The surface covered by this minibinder spanned a short helix, the loops on either side of it and several neighbouring strand residues, mixing aromatic and aliphatic side chains with charged ones. It belonged to an NlpC/P60 domain-containing protein from an unclassified Ketobacter. The binder, 69 residues long, met it with an N-terminal loop and two helices. All structures and effects on binding described here were computational predictions, not experimental measurements.

Target sequence: MTLVSLALLLAGCSTPSGYNSTPYVKASSNADQSADSQAVPLTAAAKKDLAYRAGVAQTLYQQYHDWKHVPYRWGGMNRKGVDCSAFVYLTYANKFNVELPRTTQYQAAVGSPLAKHQLRAGDLVFFKTGRKNRHVGMYVESGKFLHVSEQKGVVISDLDNVYWSKHYWMARRVE

Starting binder: MFKPPKNEKDLEKLLKANEKQWEKFIAERMKETGDKENAERILREYEEVQEELREEFEREQRERRRREQ

Structure prediction before any mutation:
């Protein structure tokens, strides 16, 4: 429906980067590939960054495999139970040799802020899950993030999931 | 390495550094998109982060005083 689709697209503030966080683009009017197909060759620095981020994603998948049985526990710091910011803290300390602050609130100030469309493996993603409740996870790839769900324990979830999309707050790149 | 602020001076340094990062980030978003509504949303996110940092610091200071009593 062109009118409905056009209205959805023309309501730009309601269809910003959030829709572009989905993995596909229709081959319709704004999918004129000639405008978006201006391929810019990757610089040497960009190639290095891409390779590094692929390695980080692989490490996060390994971390998920190693921890996927671990339940959520408020204040938890070990394999018997872990909370969201502790898991981020432990992952960065053990896998990347970087000591982050322990709490979600201080983790929200680490590194540099970035837009959702700029997310790369390892970046921290933050959510408002309640009036004073904040949640943190680590971006992996393809809209997926690794975190500790109160219901599921250590899990990989989708940013495009209705709940996580609705509660998305902001992102940080540690460096 | 990040270290939580231990006193008001440390907190002000953290808040200032975070402010500088967000000012740069907002400017970059405006240059790239020109989208004022997005910039206003990002400003609100920044303000929320600054409030969270101040609240967390105050919580930790109260906890510290309790342990010293």
């Amino acid at each position: 429906m062109t009118l409905v689709s056009l209205a959805l697209l023309l309501a730009g503030c309601s269809t910003p980067s959030g829709y572009n966080s989905t993995p596909y683009v229709k081959a319709s009017s704004n999918a004129d590939q000639s405008a978006d197909s201006q391929a810019v060759p990757l610089t040497a620095a960009a190639k290095k960054d891409l390779a590094y981020r692929a390695g980080v994603a692989q490490t996060l998948y390994q971390q998920y495999h190693d921890w996927k049985h671990v339940p959520y526990r408020w204040g938890g710091m070990n394999r018997k139970g872990v909370d969201c910011s502790a898991f981020v803290y432990l992952t960065y300390a053990n896998k990347f040799n970087v000591e982050l602050p322990r709490t979600t609130q201080y983790q929200a100030a680490v590194g540099s802020p970035l837009a959702k469309h700029q997310l790369r493996a390892g970046d921290l993603v933050f959510f408002k899950t309640g009036r004073k409740n904040r949640h943190v996870g680590m971006y992996v790839e393809s809209g997926k993030f690794l975190h500790v769900s109160e219901q599921k324990g250590v899990v990989i979830s989708d940013l495009d999931n209705v709940y996580w999309s609705k509660h998305y707050w902001m992102a940080r790149r540690v460096e | 390495m990040f270290k939580p602020p231990k006193n008001e001076k440390d907190l002000e340094k953290l808040l200032k550094a975070n402010e500088k990062q967000w000012e740069k980030f907002i400017a970059e978003r405006m240059k790239e998109t020109g989208d004022k509504e997005n910039a206003e949303r990002i400003l609100r996110e920044y303000e929320e982060v600054q409030e969270e940092l101040r609240e967390e610091f105050e919580r930790e200071q109260r906890e510290r005083r309790r342990r010293e009593q």

In the starting model, the binder's loop gathered around target Tyr106. Its first helix ran past target Gly111 to Ala115 and hydrogen bonded to Arg172, while its second helix reached target Trp169 and Lys128 as well as Tyr106. Each mutant was built on the reference, meaning the best design up to that point, and compared with it. Substitutions always refer to the binder.

The first mutant combined Phe25 to Met, Val49 to Tyr and Glu56 to Gln, and it ranked far lower than the starting design. The binder adopted a different pose. Position 25, in the first helix, left target Pro113, Leu114 and Ala115 for Met77 and Tyr89. In the second helix, position 49 left Trp169 and hydrogen bonded to Asp83, and position 56 exchanged Thr103, Gln105 and Tyr106 for Trp74. A tyrosine may have been too large for the valine's place, but three simultaneous changes left the cause uncertain.

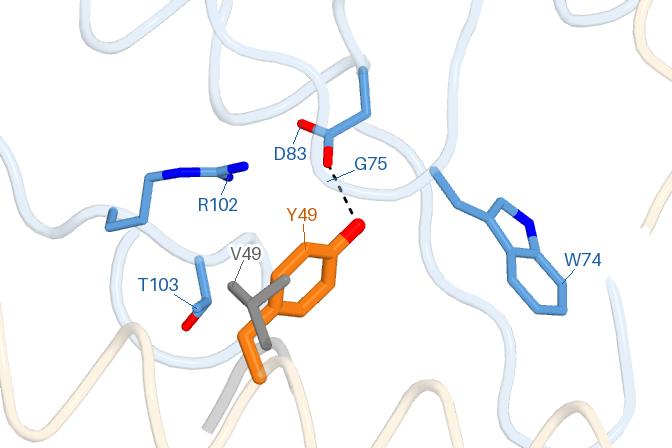
Val49 to Tyr near target Trp74, Gly75, Asp83, Arg102 and Thr103, with the old binder laid onto the new pose and the old side chain in gray, the new in orange and target residues in blue. Here and below, any dashes link polar atoms that lie close in one sampled model; the text goes by what most predictions agree on, which may be fewer bonds.

Arg29 to Met, Glu37 to Asp and Glu56 to Tyr were together predicted to diminish binding sharply. Position 29 only grazed the target before and after, and position 37 had no persistent contact. Tyr56 still lay against target Thr103, Gln105 and Tyr106, but lacked the glutamate's hydrogen bond to Thr103. Elsewhere, binder Gln21 lost its packing on Pro113 and binder Glu48 its packing on Trp169, suggesting that the disturbance spread across both helices.

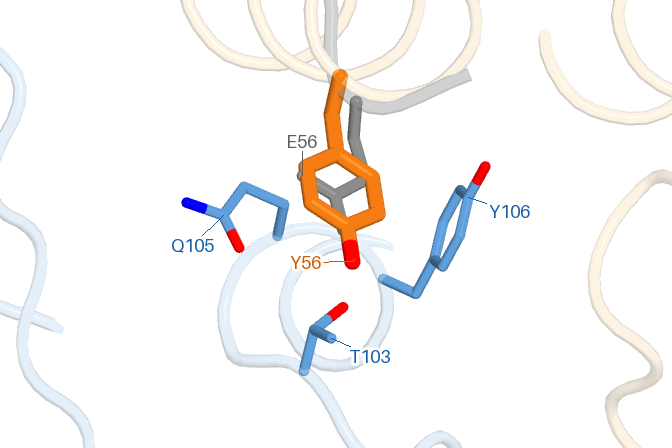
Glu56 to Tyr beside target Thr103, Gln105 and Tyr106.

A mutant carrying Trp22 to His, Phe25 to Leu and Glu55 to Gln ranked far lower, and no reliable binding pose emerged. In the reference, Trp22 and Phe25 both rested on target Pro113, with Phe25 extending over Leu114 and Ala115, whereas Glu55 only brushed Lys132. Aromatic rings pack well against proline, so shrinking both residues plausibly undermined this hydrophobic patch.

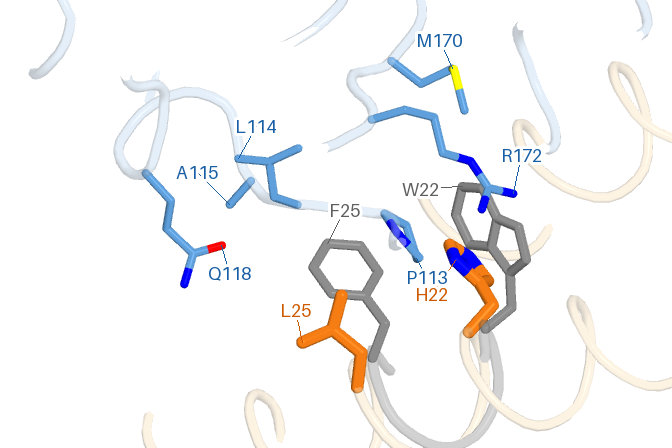
Trp22 to His and Phe25 to Leu, laid onto the earlier pose, near target Pro113, Leu114 and Ala115.

With Gln21 to Met, Glu32 to Met and Val49 to Ala, affinity was expected to fall steeply. Again the binder could not be placed with confidence. Gln21 had hydrogen bonded to the target's Gly111 backbone and to Arg172, a role for which methionine is poorly equipped. Alanine offered less surface than Val49 had presented to target Trp169, and Glu32 had been only marginally near His117. Either of the first two losses could have mattered.

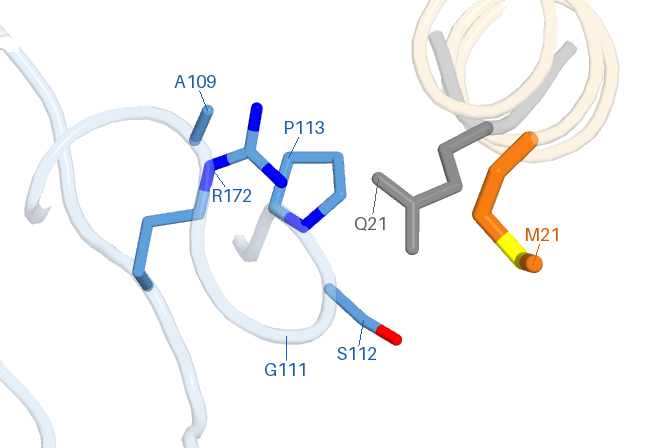
Gln21 to Met, laid onto the earlier pose, near target Gly111, Pro113 and Arg172.

Arg29 to His, tested alone, ranked lower. The arginine, in the first helix, had lightly touched target Ala115, His117 and Gln118, while the shorter histidine kept no lasting contact. Reach may have counted at this edge of the site, although such faint contacts offered only a partial explanation.

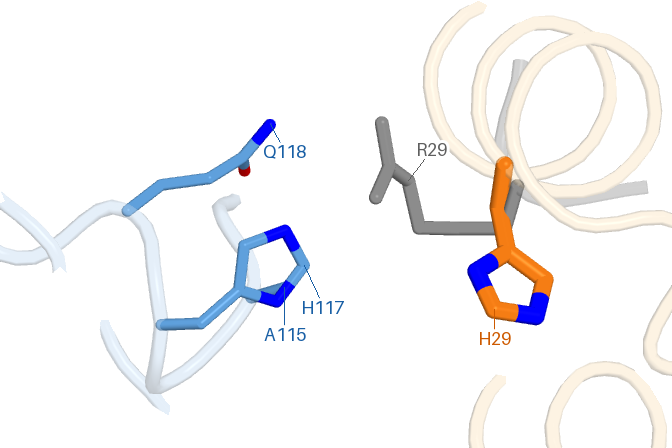
Arg29 to His near target Ala115, His117 and Gln118.

The combination of Glu45 to Asp, Leu53 to Lys and Arg59 to Met was predicted to diminish binding greatly, and it yielded no dependable pose. All three positions lay in the second helix. Glu45 and Arg59 had been peripheral, but Leu53 had packed against target Tyr106 and Ala109. Burying a charge on such a nonpolar surface is costly, which made the lysine the likeliest cause, though it was not tested separately.

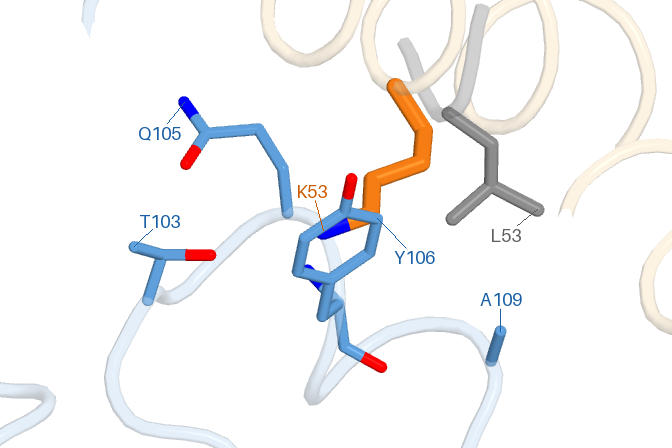
Leu53 to Lys, laid onto the earlier pose, beside target Thr103, Gln105, Tyr106 and Ala109.

Glu52 to Gly was predicted to boost binding, and this mutant replaced the starting design as the reference. The glutamate, in the second helix, had packed against target Gln105 and Arg134 and formed a salt bridge with the latter. Glycine retained only a faint contact with Gln105, so the contacts did not explain the gain. Removing the side chain may have relieved crowding or spared the cost of stripping water from a charge. A salt bridge in a model is not necessarily a net benefit.

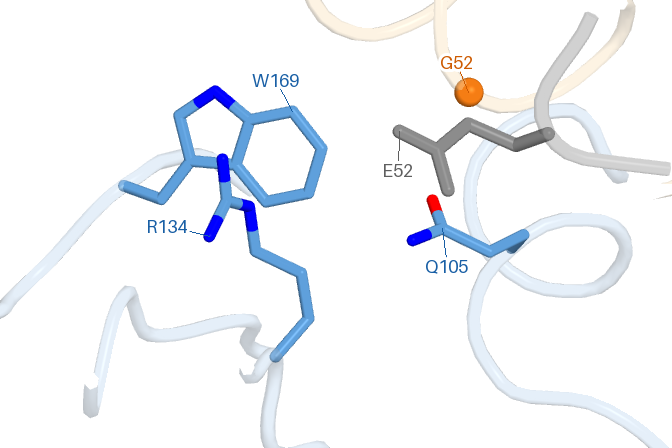
Glu52 to Gly near target Gln105, Arg134 and Trp169.

On this background, Phe25 to Leu, Glu45 to Asn and Tyr46 to Arg ranked far lower. Leu25 kept target Pro113 and Leu114 but no longer reached Ala115, and Arg46 lost the tyrosine's packing on target Leu3. Asn45 traded packing on Trp169 for a hydrogen bond to that residue's backbone. The loss of two aromatic side chains may have outweighed any value in the new bond.

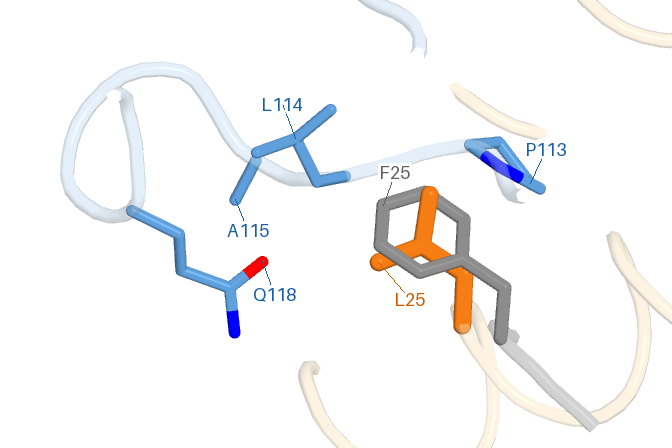
Phe25 to Leu against target Pro113, Leu114, Ala115 and Gln118.

Pro4 to Asp, Arg29 to Glu and Glu45 to Asn were jointly expected to enhance affinity, and all three passed into the new reference. The pose shifted. Asp4, in the loop, packed on target Tyr106 as proline had, and Glu29 remained at the fringe near Ala115, His117 and Gln118. Asn45 now both packed on Trp169 and hydrogen bonded to its backbone. An amide can donate as well as accept hydrogen bonds, which may have suited this strand, but the gain belonged to the trio as a whole.

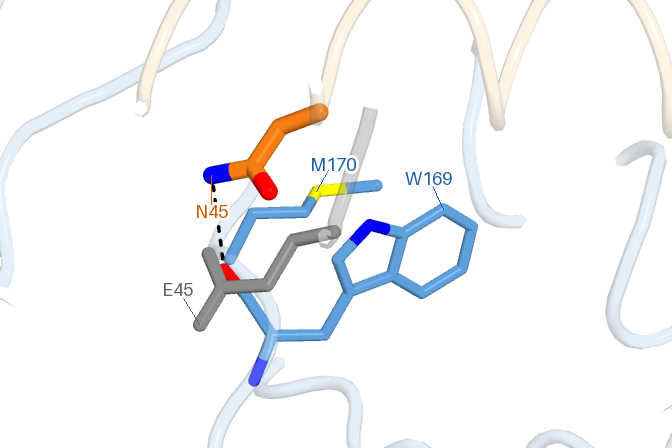
Glu45 to Asn beside target Trp169 and Met170.

Gln21 to Lys left predicted binding essentially unchanged and was not adopted on its own. Lysine preserved the hydrogen bond to the target's Gly111 backbone and packed on that glycine instead of Pro113. It also replaced the hydrogen bond to Arg172 with a close approach of two positive charges. That this was tolerated suggested that the backbone bond was the more important of the glutamine's polar contacts.

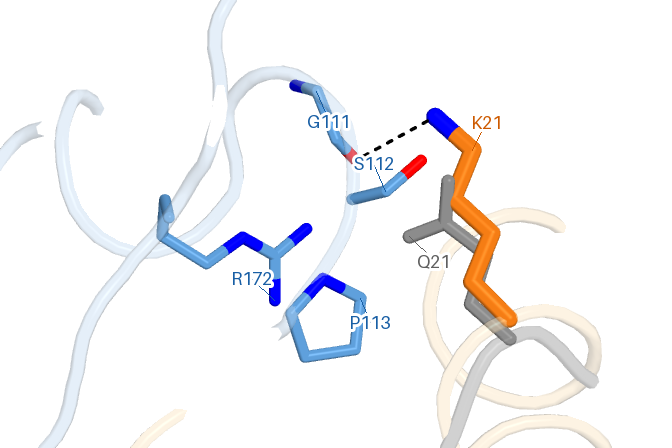
Gln21 to Lys near target Gly111, Ser112, Pro113 and Arg172.

Changing Phe2 to Leu was expected to reduce affinity. The phenylalanine, in the binder's loop, had covered target Pro101, Tyr106 and Val110, whereas leucine reached only Val110. Hydrophobicity alone seemed insufficient here, probably because a broad ring was needed to span all three residues.

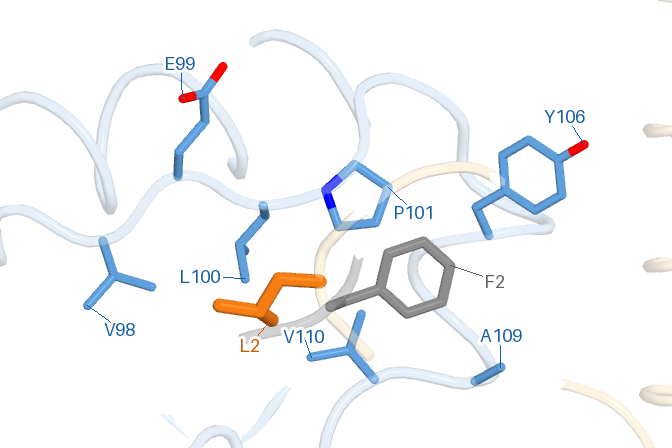
Phe2 to Leu near target Pro101, Tyr106, Ala109 and Val110.

Phe2 to Trp, Gln21 to Lys and Glu60 to Gln together ranked higher, giving a new reference with a shifted pose. Trp2 kept the phenylalanine's three partners and added target Ala109. Lys21 behaved as before, while Gln60, in the second helix, gave up the glutamate's hydrogen bond to Tyr106 and scarcely touched it. Since Lys21 alone had been neutral and leucine at position 2 unfavorable, the larger ring was an attractive explanation, although it was not separated from its companions.

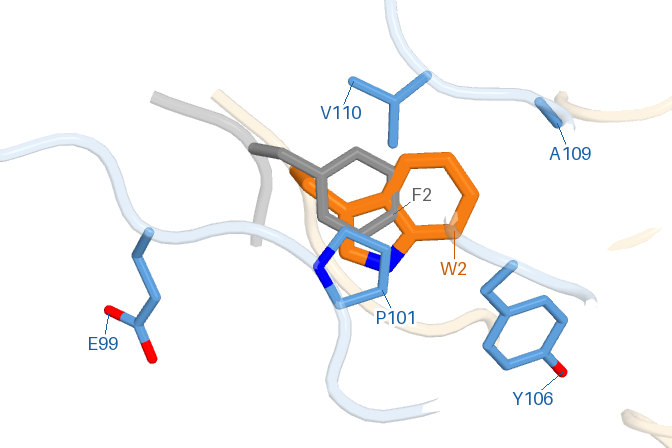
Phe2 to Trp against target Glu99, Pro101, Tyr106, Ala109 and Val110.

A mutant with Glu23 to Tyr, Tyr46 to Phe and Glu55 to Ser ranked about level with the reference, which was retained. Positions 23 and 46 made no sustained target contact with either side chain. Ser55 lost the salt bridge that Glu55 now formed with target Lys132, suggesting that this pair contributed little, as is common for charges exposed to water.

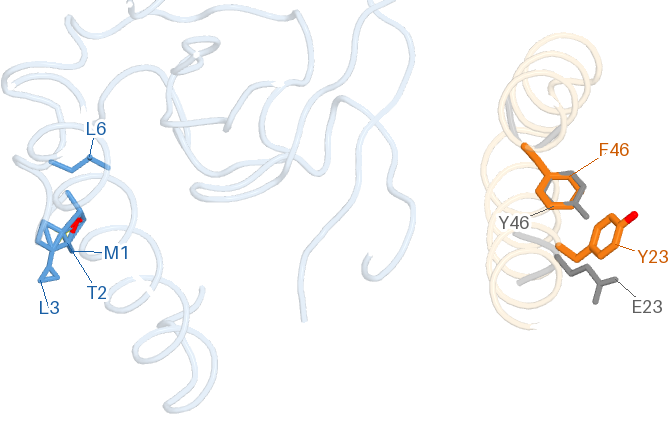
Glu23 to Tyr and Tyr46 to Phe, with target Met1, Thr2, Leu3 and Leu6.

Asp4 to Leu was predicted to diminish binding. Both side chains packed on target Tyr106, so the contacts gave no clear reason. Aspartate, like the original proline, may have supported the loop's local shape better than leucine did.

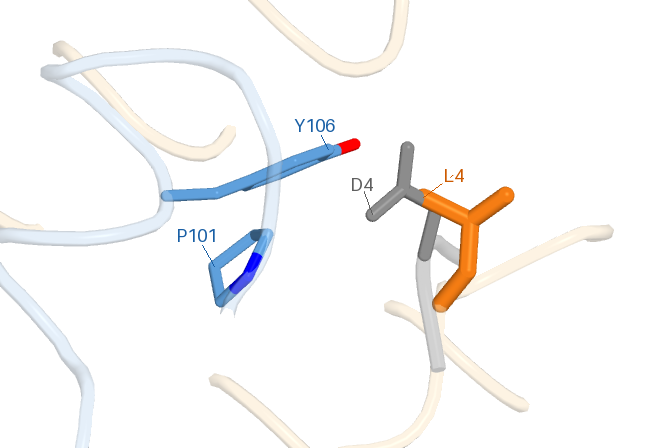
Asp4 to Leu beside target Pro101 and Tyr106.

For Glu19 to Tyr, no real change in affinity was expected, and the reference stood. Neither residue at this first-helix position engaged the target consistently, so the added ring apparently had nothing to pack against.

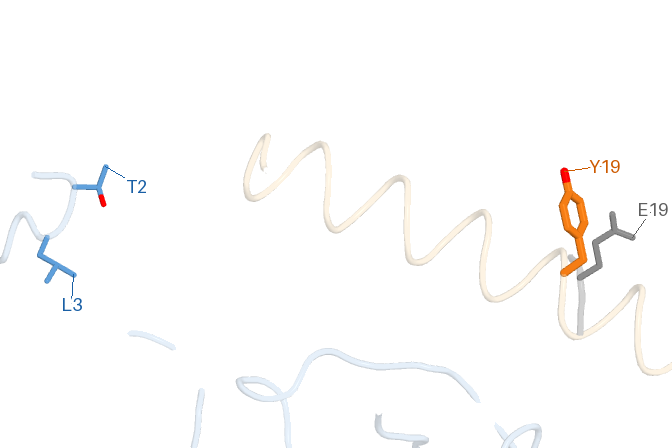
Glu19 to Tyr, with target Thr2 and Leu3.

Glu23 to Ala likewise made little difference to predicted binding and was not kept. Glutamate, tyrosine and now alanine all lacked stable target contacts here, consistent with a position outside the interface.

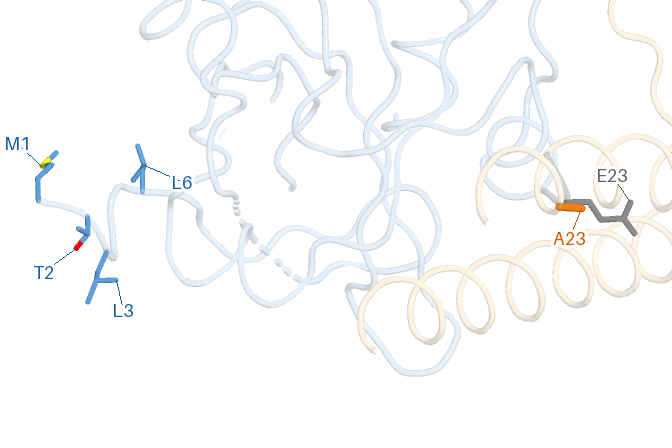
Glu23 to Ala, with target Met1, Thr2, Leu3 and Leu6.

The best design overall therefore carried Phe2 to Trp, Pro4 to Asp, Gln21 to Lys, Arg29 to Glu, Glu45 to Asn, Glu52 to Gly and Glu60 to Gln. It ranked far higher than the start, with a confidently modelled interface.

Final binder: MWKDPKNEKDLEKLLKANEKKWEKFIAEEMKETGDKENAERILRNYEEVQEGLREEFERQQRERRRREQ

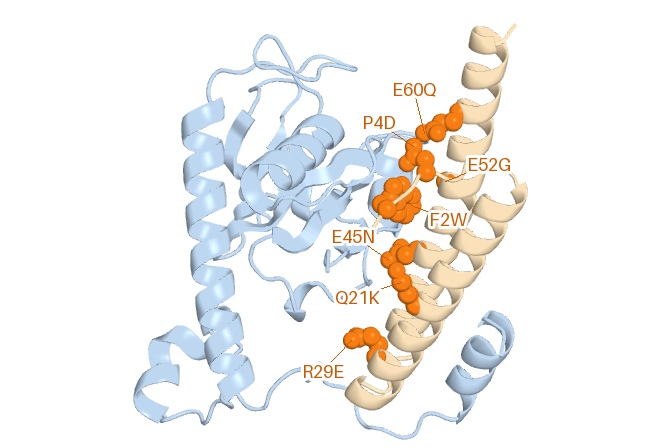
The whole final complex, with the target in pale blue, the binder in pale orange and side chains that differ from the start as orange spheres.

Taken together, the predictions favored coverage of three nonpolar areas on the target. Around target Tyr106, Pro101, Ala109 and Val110, they favored a large aromatic at binder position 2, with Asp4, Pro5, Leu53 and Glu56 also packing on the tyrosine. Target Pro113 to Ala115 was best served by binder Trp22 and Phe25. Target Trp169 was met by the compact Val49 and by hydrogen bonds from Asn45 and Glu48, the latter also pairing with Lys128. Binder Asn18 bonded to target Arg172, and a donor at position 21, glutamine or lysine, suited the Gly111 backbone.

The predictions disfavored leucine at binder positions 2 and 4 and histidine at 29. Smaller residues at 22 and 25, tyrosine or alanine at 49, lysine at 53 and replacements for Glu56 also looked best avoided, though that evidence came only from combined substitutions. Positions 19 and 23 were tolerant, the salt bridge to target Lys132 appeared dispensable, and at position 52 the predictions preferred glycine to a glutamate paired with target Arg134.